# Engineering a minibinder against an OmpR/PhoB-type domain

The target is a bacterial protein containing an OmpR/PhoB-type domain, a fold known for binding DNA.

Target sequence: MKAPEGEGLIQLNQNGKKSIYYAPRKRMLSNGESRVRLSKQRSKLFSHLIAHPDEILSRTDVFRLLFPSTPLPENEYEAFKVLKLTTGIITQLRNKLKSVDPTLAESVKTIKGVGITYVPQAK

Starting binder, a helical protein of 83 residues: DEEREKELKILLTAAEEFLFYLARRRRRKAKNPKKAKKYDKIFEKLIKEFKKEIKKALKSGGTPDEVEKKFFKFLEKWKKSTQ

This is the structural model for those sequences.
């Protein structure tokens, strides 16, 4: 099935009888029956992940992506606050993806102690 | 309540990632495999103990800020015991 031209609609996977679409500019995910909207931060993170599926992003990489003007922390306490913030954003993204399709949520993989990556679901 | 439980679970995940990071740094400094494996076991125990604190807070109504303070107390005790 072909995505509409000119709107930046991205087909993410085929799950049997339904396709999952993502419109980054509208921050919209759809499975044809339900639609969810992502916040700016969650949409920015998700757009990066699907564009670079071979990339592993550390929590620091996620922080730099979403907060490029904010300096990286220089001590353990502030570094832990960054980990909490980015973990929260990743968790909320997964929750939104899960509300569209659980298999889509599973595509955002955690590699413990390293980071996150996007592994497209094969069909 | 639901929001507090969400914060506690995020806190656990962040603490686990932080401890895995510290374990990797200490493992790199270890000059032999036996010492590196000892550090891995210590971090596994710290994660296990912190999971108990999260579970206790979920049951008893403890706040995420209180549990985070306990995490840093555990971390400080570990740093002293490994010097």
């Amino acid at each position: 099935m072909k995505a509409p031209e000119g709107e930046g609609l991205i087909q993410l996977n085929q799950n049997g009888k339904k396709s999952i679409y993502y419109a980054p500019r509208k921050r919209m995910l759809s499975n044809g029956e339900s639609r969810v909207r992502l916040s700016k931060q969650r949409s920015k993170l998700f757009s990066h992940l699907i564009a670079h599926p071979d990339e592993i992003l550390s929590r620091t990489d996620v922080f730099r992506l979403l907060f490029p003007s904010t300096p990286l922390p220089e001590n353990e306490y502030e570094a832990f606050k960054v980990l909490k913030l980015t973990t929260g954003i990743i968790t909320q993204l997964r929750n939104k993806l899960k509300s569209v399709d659980p298999t889509l949520a599973e595509s955002v993989k955690t590699i413990k102690g390293v980071g996150i990556t996007y592994v497209p679901q094969a069909k | 309540d639901e929001e507090r439980e969400k914060e506690l679970k995020i806190l656990l995940t962040a603490a686990e990632e932080f401890l895995f990071y510290l374990a990797r740094r200490r493992r790199r400094k270890a000059k032999n495999p036996k010492k590196a494996k000892k550090y891995d076991k210590i971090f596994e125990k710290l994660i296990k103990e912190f999971k108990k604190e999260i579970k206790k807070a979920l049951k008893s109504g403890g706040t995420p800020d209180e549990v985070e303070k306990k995490f840093f107390k555990f971390l400080e005790k570990w740093k002293k015991s490994t010097q």

The site on the target comprises a helical surface from Glu76 to Asn95, the nearby Arg59, and a stretch of strand and loop from Thr110 to Val114. The binder faces it with helices 1 and 3.

All structures and effects on binding are computed rather than measured. Each mutant is compared with the reference, the best design up to that point. Residues belong to the binder unless identified as the target's.

## 1. Tyr21Leu/Lys79Arg

When Tyr21Leu/Lys79Arg is introduced into the starting design, predicted binding improves. Arg79, on helix 3, keeps the lysine's salt bridge to target Glu76, and its broad guanidinium group may suit that carboxylate better. Leu21 grazes target Gly113, whereas tyrosine makes no lasting contact. Either change could be responsible, and both enter the reference.

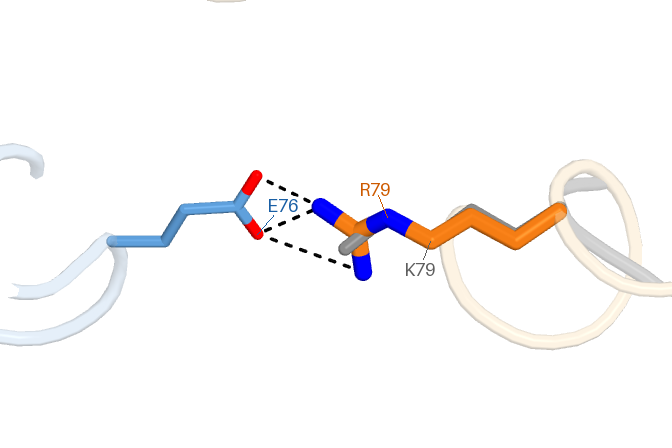
Lys79Arg beside target Glu76, with the old side chain gray, the new one orange and the target blue. Dashes in these pictures mark polar contacts in a single prediction; only those that persist from model to model count as bonds in the text.

## 2. Glu17Asp/Arg24Leu

The Glu17Asp/Arg24Leu mutant is expected to bind more weakly than the reference. Glu17 rests against target Arg59 in a salt bridge, and both Glu17 and Arg24 hydrogen-bond to the backbone of target Gly113. The shorter aspartate retains only the salt bridge, and leucine's side chain cannot hydrogen-bond. Losing both links to the loop plausibly explains the decline, and the reference stands.

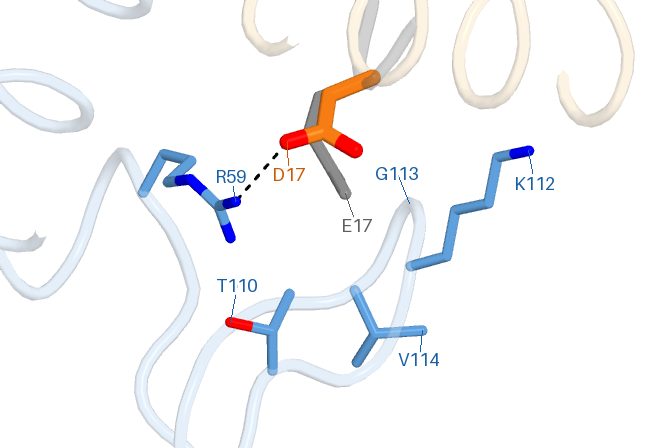
Glu17Asp with target Arg59, Lys112 and Gly113.

## 3. Glu17Lys/Arg24Lys

If Glu17Lys/Arg24Lys were made, binding is predicted to be severely compromised. The mutant cannot be placed reliably on the target, so its contacts are unknown. A likely difficulty is that Lys17 brings a positive charge to target Arg59, replacing attraction with repulsion. Neither mutation is kept.

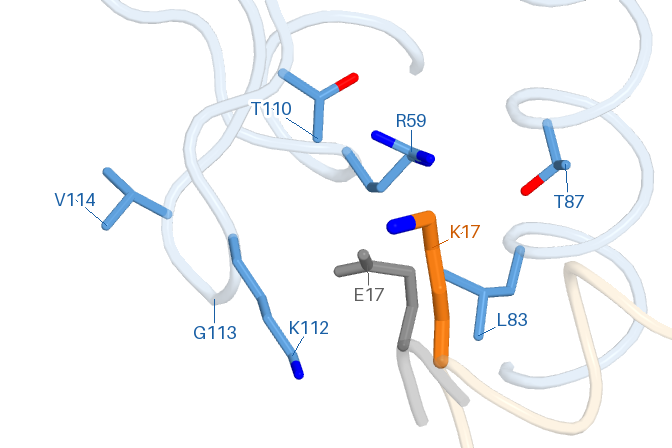
Glu17Lys with target Arg59, Leu83, Thr87 and Gly113.

## 4. Glu17Ala/Phe18Trp/Leu21Ala

With Glu17Ala/Phe18Trp/Leu21Ala in place, the modelled binder roughly matches the reference. Ala17 gives up the bonds to target Arg59 and Gly113 and touches target Leu83 instead, while Arg24 also loses its hydrogen bond. Trp18 keeps phenylalanine's contacts with target Glu76, Phe80 and Leu83 and adds target Ala79; Ala21 stays marginal. Broader packing may offset the polar losses, but the reference is unchanged.

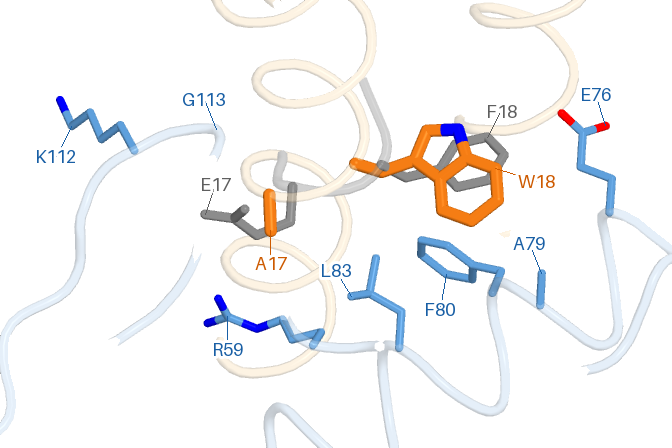
Phe18Trp and Glu17Ala with target Arg59, Glu76, Ala79, Phe80 and Leu83.

## 5. Ala15Met/Arg24Lys

When Ala15Met/Arg24Lys is introduced, computed binding is essentially unchanged. Methionine lies against target Phe80 as alanine does. Lys24 only skims target Gly113 and Val114, without arginine's hydrogen bond. Glu17 loses its salt bridge to target Arg59 while Glu16 gains one to target Lys112, perhaps in compensation. The mutations are not carried forward.

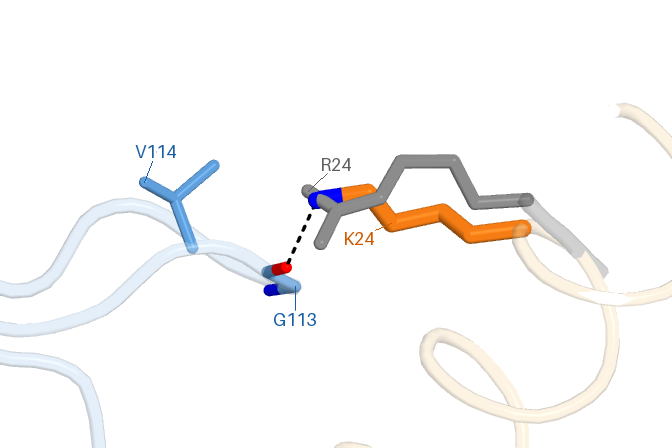
Arg24Lys beside target Gly113 and Val114.

## 6. Thr13Glu/Phe20Ile

The Thr13Glu/Phe20Ile mutant is predicted to bind more strongly than the reference. Glu13 preserves threonine's contact with target Thr87 and joins Glu17 in pairing with target Arg59. Ile20 covers target Lys112 and Gly113 as phenylalanine does, and Glu16 gains a salt bridge to that lysine. Better charge matching is a reasonable explanation, although the two mutations are not tested separately. This mutant becomes the reference.

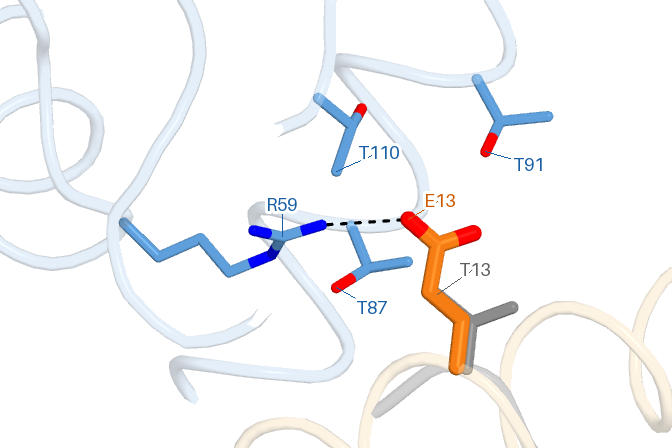
Thr13Glu with target Arg59, Thr87, Thr91 and Thr110.

## 7. Lys6Met/Leu75Lys

If Lys6Met/Leu75Lys were made, predicted binding would fall sharply. Neither original residue is in steady contact with the target, and the mutant has no dependable placement, so contacts do not explain the result. Leu75 may help hold the binder's helices together, a role poorly suited to charged lysine. Both mutations are discarded.

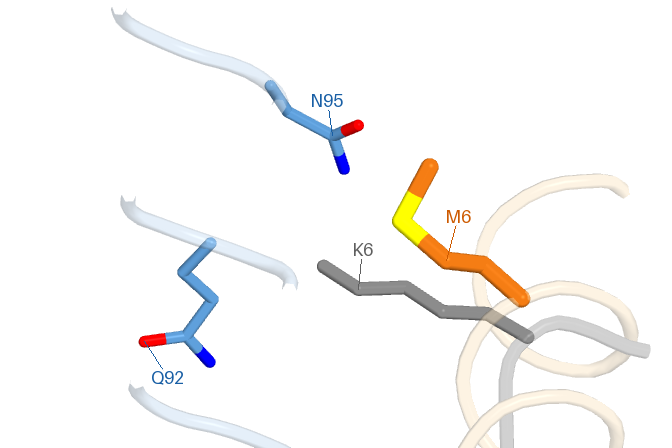
Lys6Met, superimposed on the reference pose, near target Gln92 and Asn95.

## 8. Glu68Phe/Phe72Ile

With Glu68Phe/Phe72Ile in place, the binder is expected to underperform the reference. On helix 3, Glu68 touches target Phe80 and forms salt bridges with target Lys81 and Lys84. Phenylalanine here meets target Tyr77 and Phe80 but cannot pair with the lysines. Ile72 keeps target Tyr77 and loses target Phe80. The new aromatic contact seems not to repay these losses, and the reference is retained.

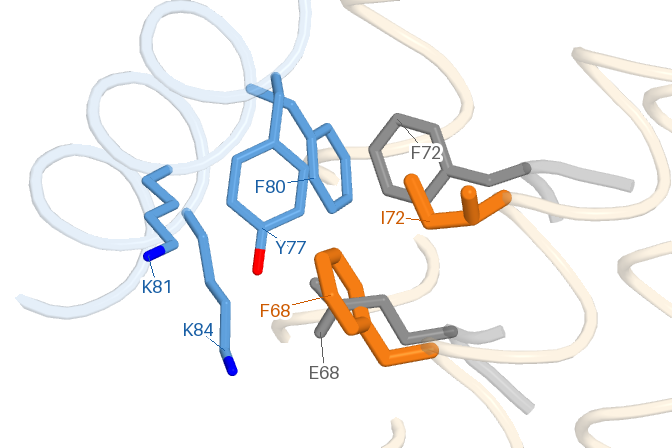
Glu68Phe and Phe72Ile with target Tyr77, Phe80, Lys81 and Lys84.

## 9. Ala14Gln/Ile20Met/Phe72Tyr

When Ala14Gln/Ile20Met/Phe72Tyr is introduced, predicted binding is greatly weakened, and no trustworthy complex emerges. In the reference, Ala14 nestles among target Phe80, Leu83 and Lys84, where a long polar glutamine may not fit. The changes at position 20, beside the target loop, and position 72, on the target's aromatic rings, could also contribute. None is adopted.

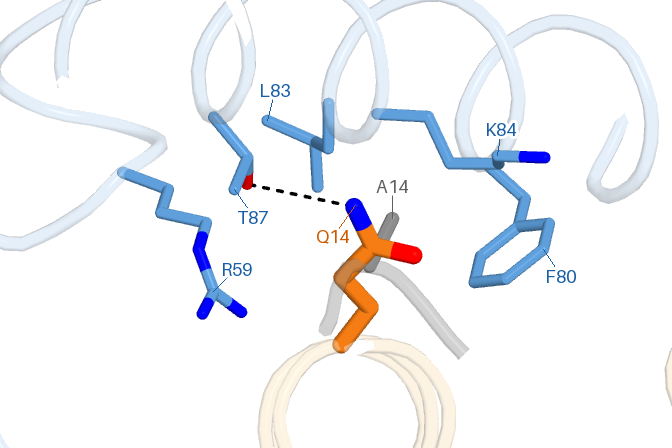
Ala14Gln with target Phe80, Leu83, Lys84 and Thr87.

## 10. Ala15Ser/Phe18Met/Leu21Gln

The Ala15Ser/Phe18Met/Leu21Gln mutant is expected to bind on par with the reference. Ser15 still touches target Phe80, and Met18 reaches target Glu76, Phe80 and Leu83, suggesting that a flexible hydrophobic chain can stand in for the ring. Gln21 loses only a glancing contact with target Gly113, while Ile10 gains one with target Lys84. The reference stays.

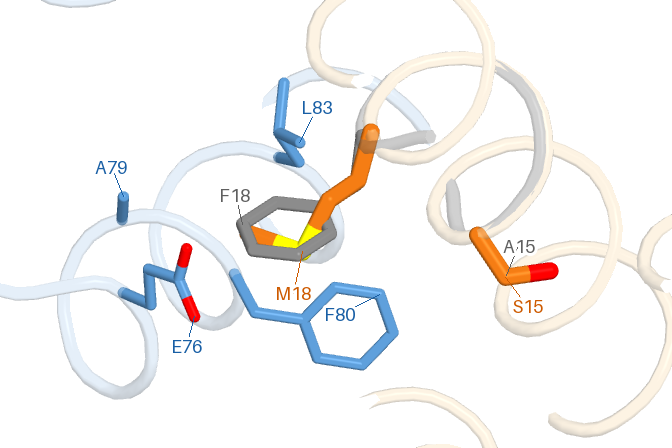
Phe18Met and Ala15Ser with target Glu76, Ala79, Phe80 and Leu83.

## 11. Glu13Arg/Glu17Asp/Leu21Met

If Glu13Arg/Glu17Asp/Leu21Met were made, binding would be expected to suffer. Arg13 remains against target Thr87 and hydrogen-bonds to target Thr91, but forfeits the salt bridge to target Arg59. Asp17 keeps glutamate's polar bonds without its packing against target Arg59 and Lys112, and Met21 settles on target Gly113. A poorer fit around the target arginine may outweigh the gains. The mutant is set aside.

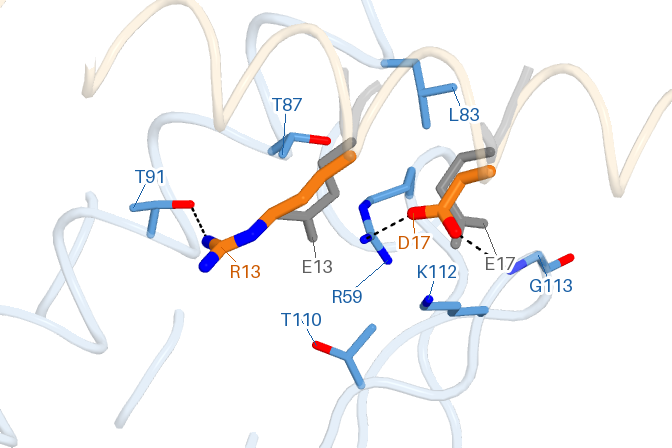
Glu17Asp and Glu13Arg with target Arg59, Thr87, Thr91, Lys112 and Gly113.

## 12. Ala15Pro/Arg25Ile

With Ala15Pro/Arg25Ile in place, the binder is predicted to fall far short of the reference, and its position on the target is uncertain. Proline lacks the backbone hydrogen needed for helical bonding and may distort helix 1 where Ala15 meets target Phe80. Isoleucine also cannot reproduce the salt bridge from Arg25 to target Glu76. Both mutations are dropped.

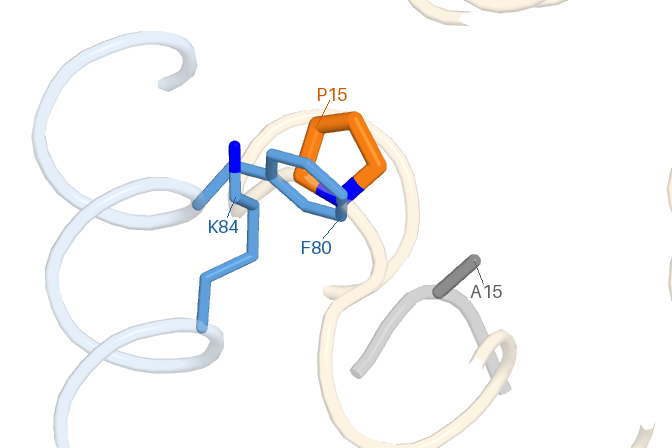
Ala15Pro, overlaid on the reference pose, beside target Phe80 and Lys84.

## 13. Ala15Val/Lys34Arg

When Ala15Val/Lys34Arg is introduced, modelled binding stays about the same. Val15 maintains the contact with target Phe80, although Phe71 loses its own. Position 34, on helix 2, engages the target with neither side chain. Position 15 thus appears to accept several side-chain sizes, and the reference is unchanged.

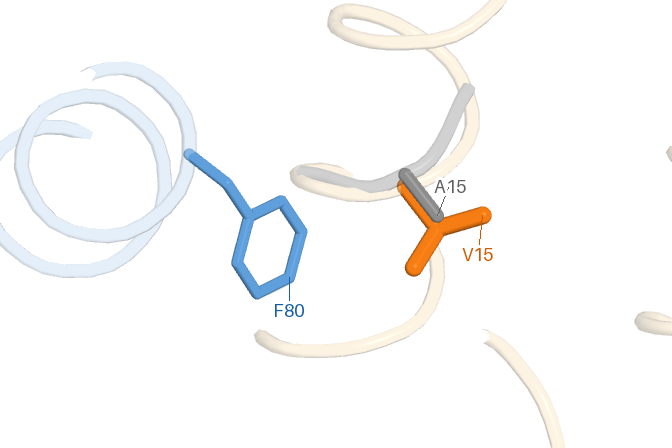
Ala15Val beside target Phe80.

## 14. Ala14Gly/Phe18Asn

The Ala14Gly/Phe18Asn mutant is predicted to bind far more weakly than the reference, with no well-defined binding mode. Ala14 and Phe18 both cover target Phe80 and Leu83. Glycine removes a methyl group and tends to destabilize helices, while asparagine replaces a large ring with a small polar group. Together they probably dismantle the hydrophobic center of the interface, and neither is kept.

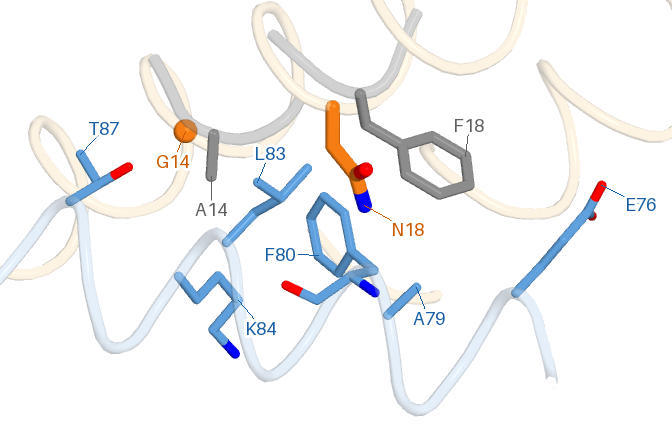
Phe18Asn and Ala14Gly, placed on the reference pose, with target Glu76, Phe80, Leu83 and Lys84.

## 15. Glu17Asp/Arg79Leu

If Glu17Asp/Arg79Leu were made, computed binding would be weakened. Asp17 again keeps its bonds to target Arg59 and Gly113 but lacks glutamate's packing. Leu79 abandons the salt bridge to target Glu76 and finds no replacement contact. Either loss could account for the decline, and the reference stands.

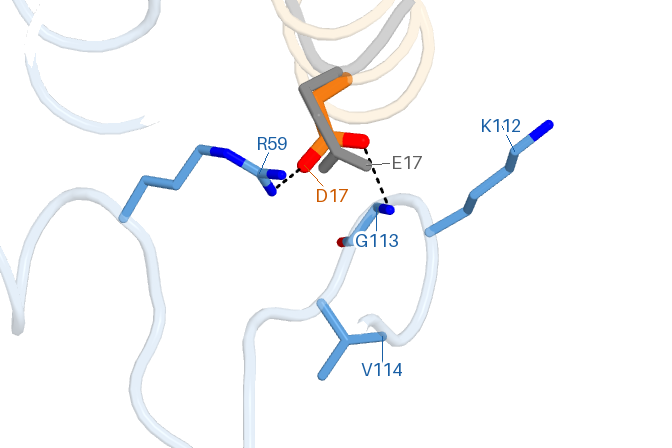
Glu17Asp with target Arg59, Lys112, Gly113 and Val114.

## 16. Lys6Met/Phe43Ala/Lys55Glu

With Lys6Met/Phe43Ala/Lys55Glu in place, the binder is predicted to outbind the reference. Unlike lysine, Met6 brushes target Thr91, Gln92 and Asn95. Positions 43 and 55, on helix 2, have no steady target contact before or after. Phe18 gains target Ala79, while Arg24 loses its packing against target Gly113. These small shifts do not clearly explain the gain, but all three mutations are adopted. That Met6 is tolerated here points to Leu75Lys as the likelier problem in mutant 7.

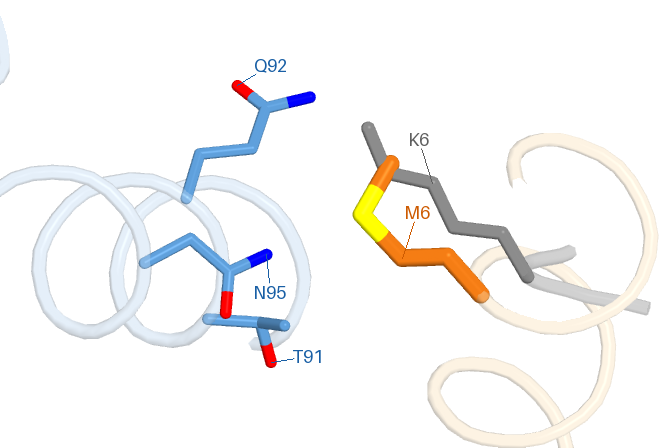
Lys6Met with target Thr91, Gln92 and Asn95.

## What the target asks of a binder

Mutant 16 is the best design overall, with a confidently modelled interface and far better predicted binding than the start. It carries Lys6Met/Thr13Glu/Phe20Ile/Tyr21Leu/Phe43Ala/Lys55Glu/Lys79Arg.

Final sequence: DEEREMELKILLEAAEEFLILLARRRRRKAKNPKKAKKYDKIAEKLIKEFKKEIEKALKSGGTPDEVEKKFFKFLEKWRKSTQ

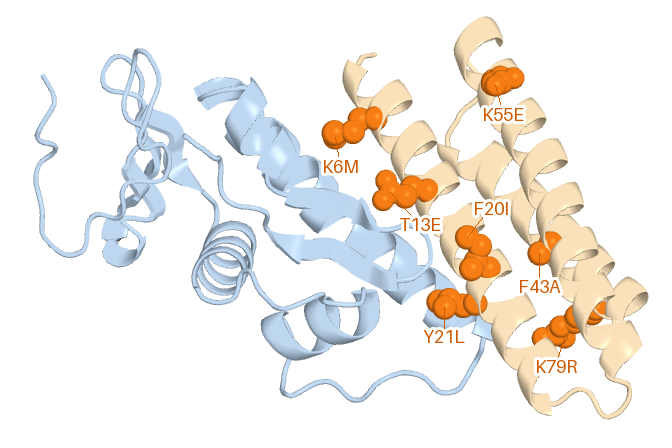
The final complex, with the target pale blue, the binder pale orange and side chains that differ from the start as orange spheres.

The predictions favor a hydrophobic center around target Phe80 and Leu83, with a small alanine at position 14 and a large nonpolar residue at 18. Phenylalanine serves there, and tryptophan and methionine appear in comparable mutants. Leu11, Phe71 and Phe72 also surround target Phe80, while Ile10 extends the packing to target Thr87, Gly88 and Thr91.

Around this center, they favor complementary charges: Glu13 and Glu17 for target Arg59, Glu16 for target Lys112, Glu68 for target Lys84, and Arg79 for target Glu76. Ile20 lies against the target loop, whose backbone hydrogen-bonds with Glu17 and Arg24.

They disfavor basic residues facing target Arg59, aspartate at 17, and hydrophobic replacements for the charges at 68 and 79, although alanine at 17 is tolerated in a mutant containing Trp18. The largest predicted losses accompany glutamine or glycine at 14, proline at 15, asparagine at 18, and lysine at 17 or 75. Each comes with other mutations, so its individual cost is inferred, but these are the first substitutions to avoid.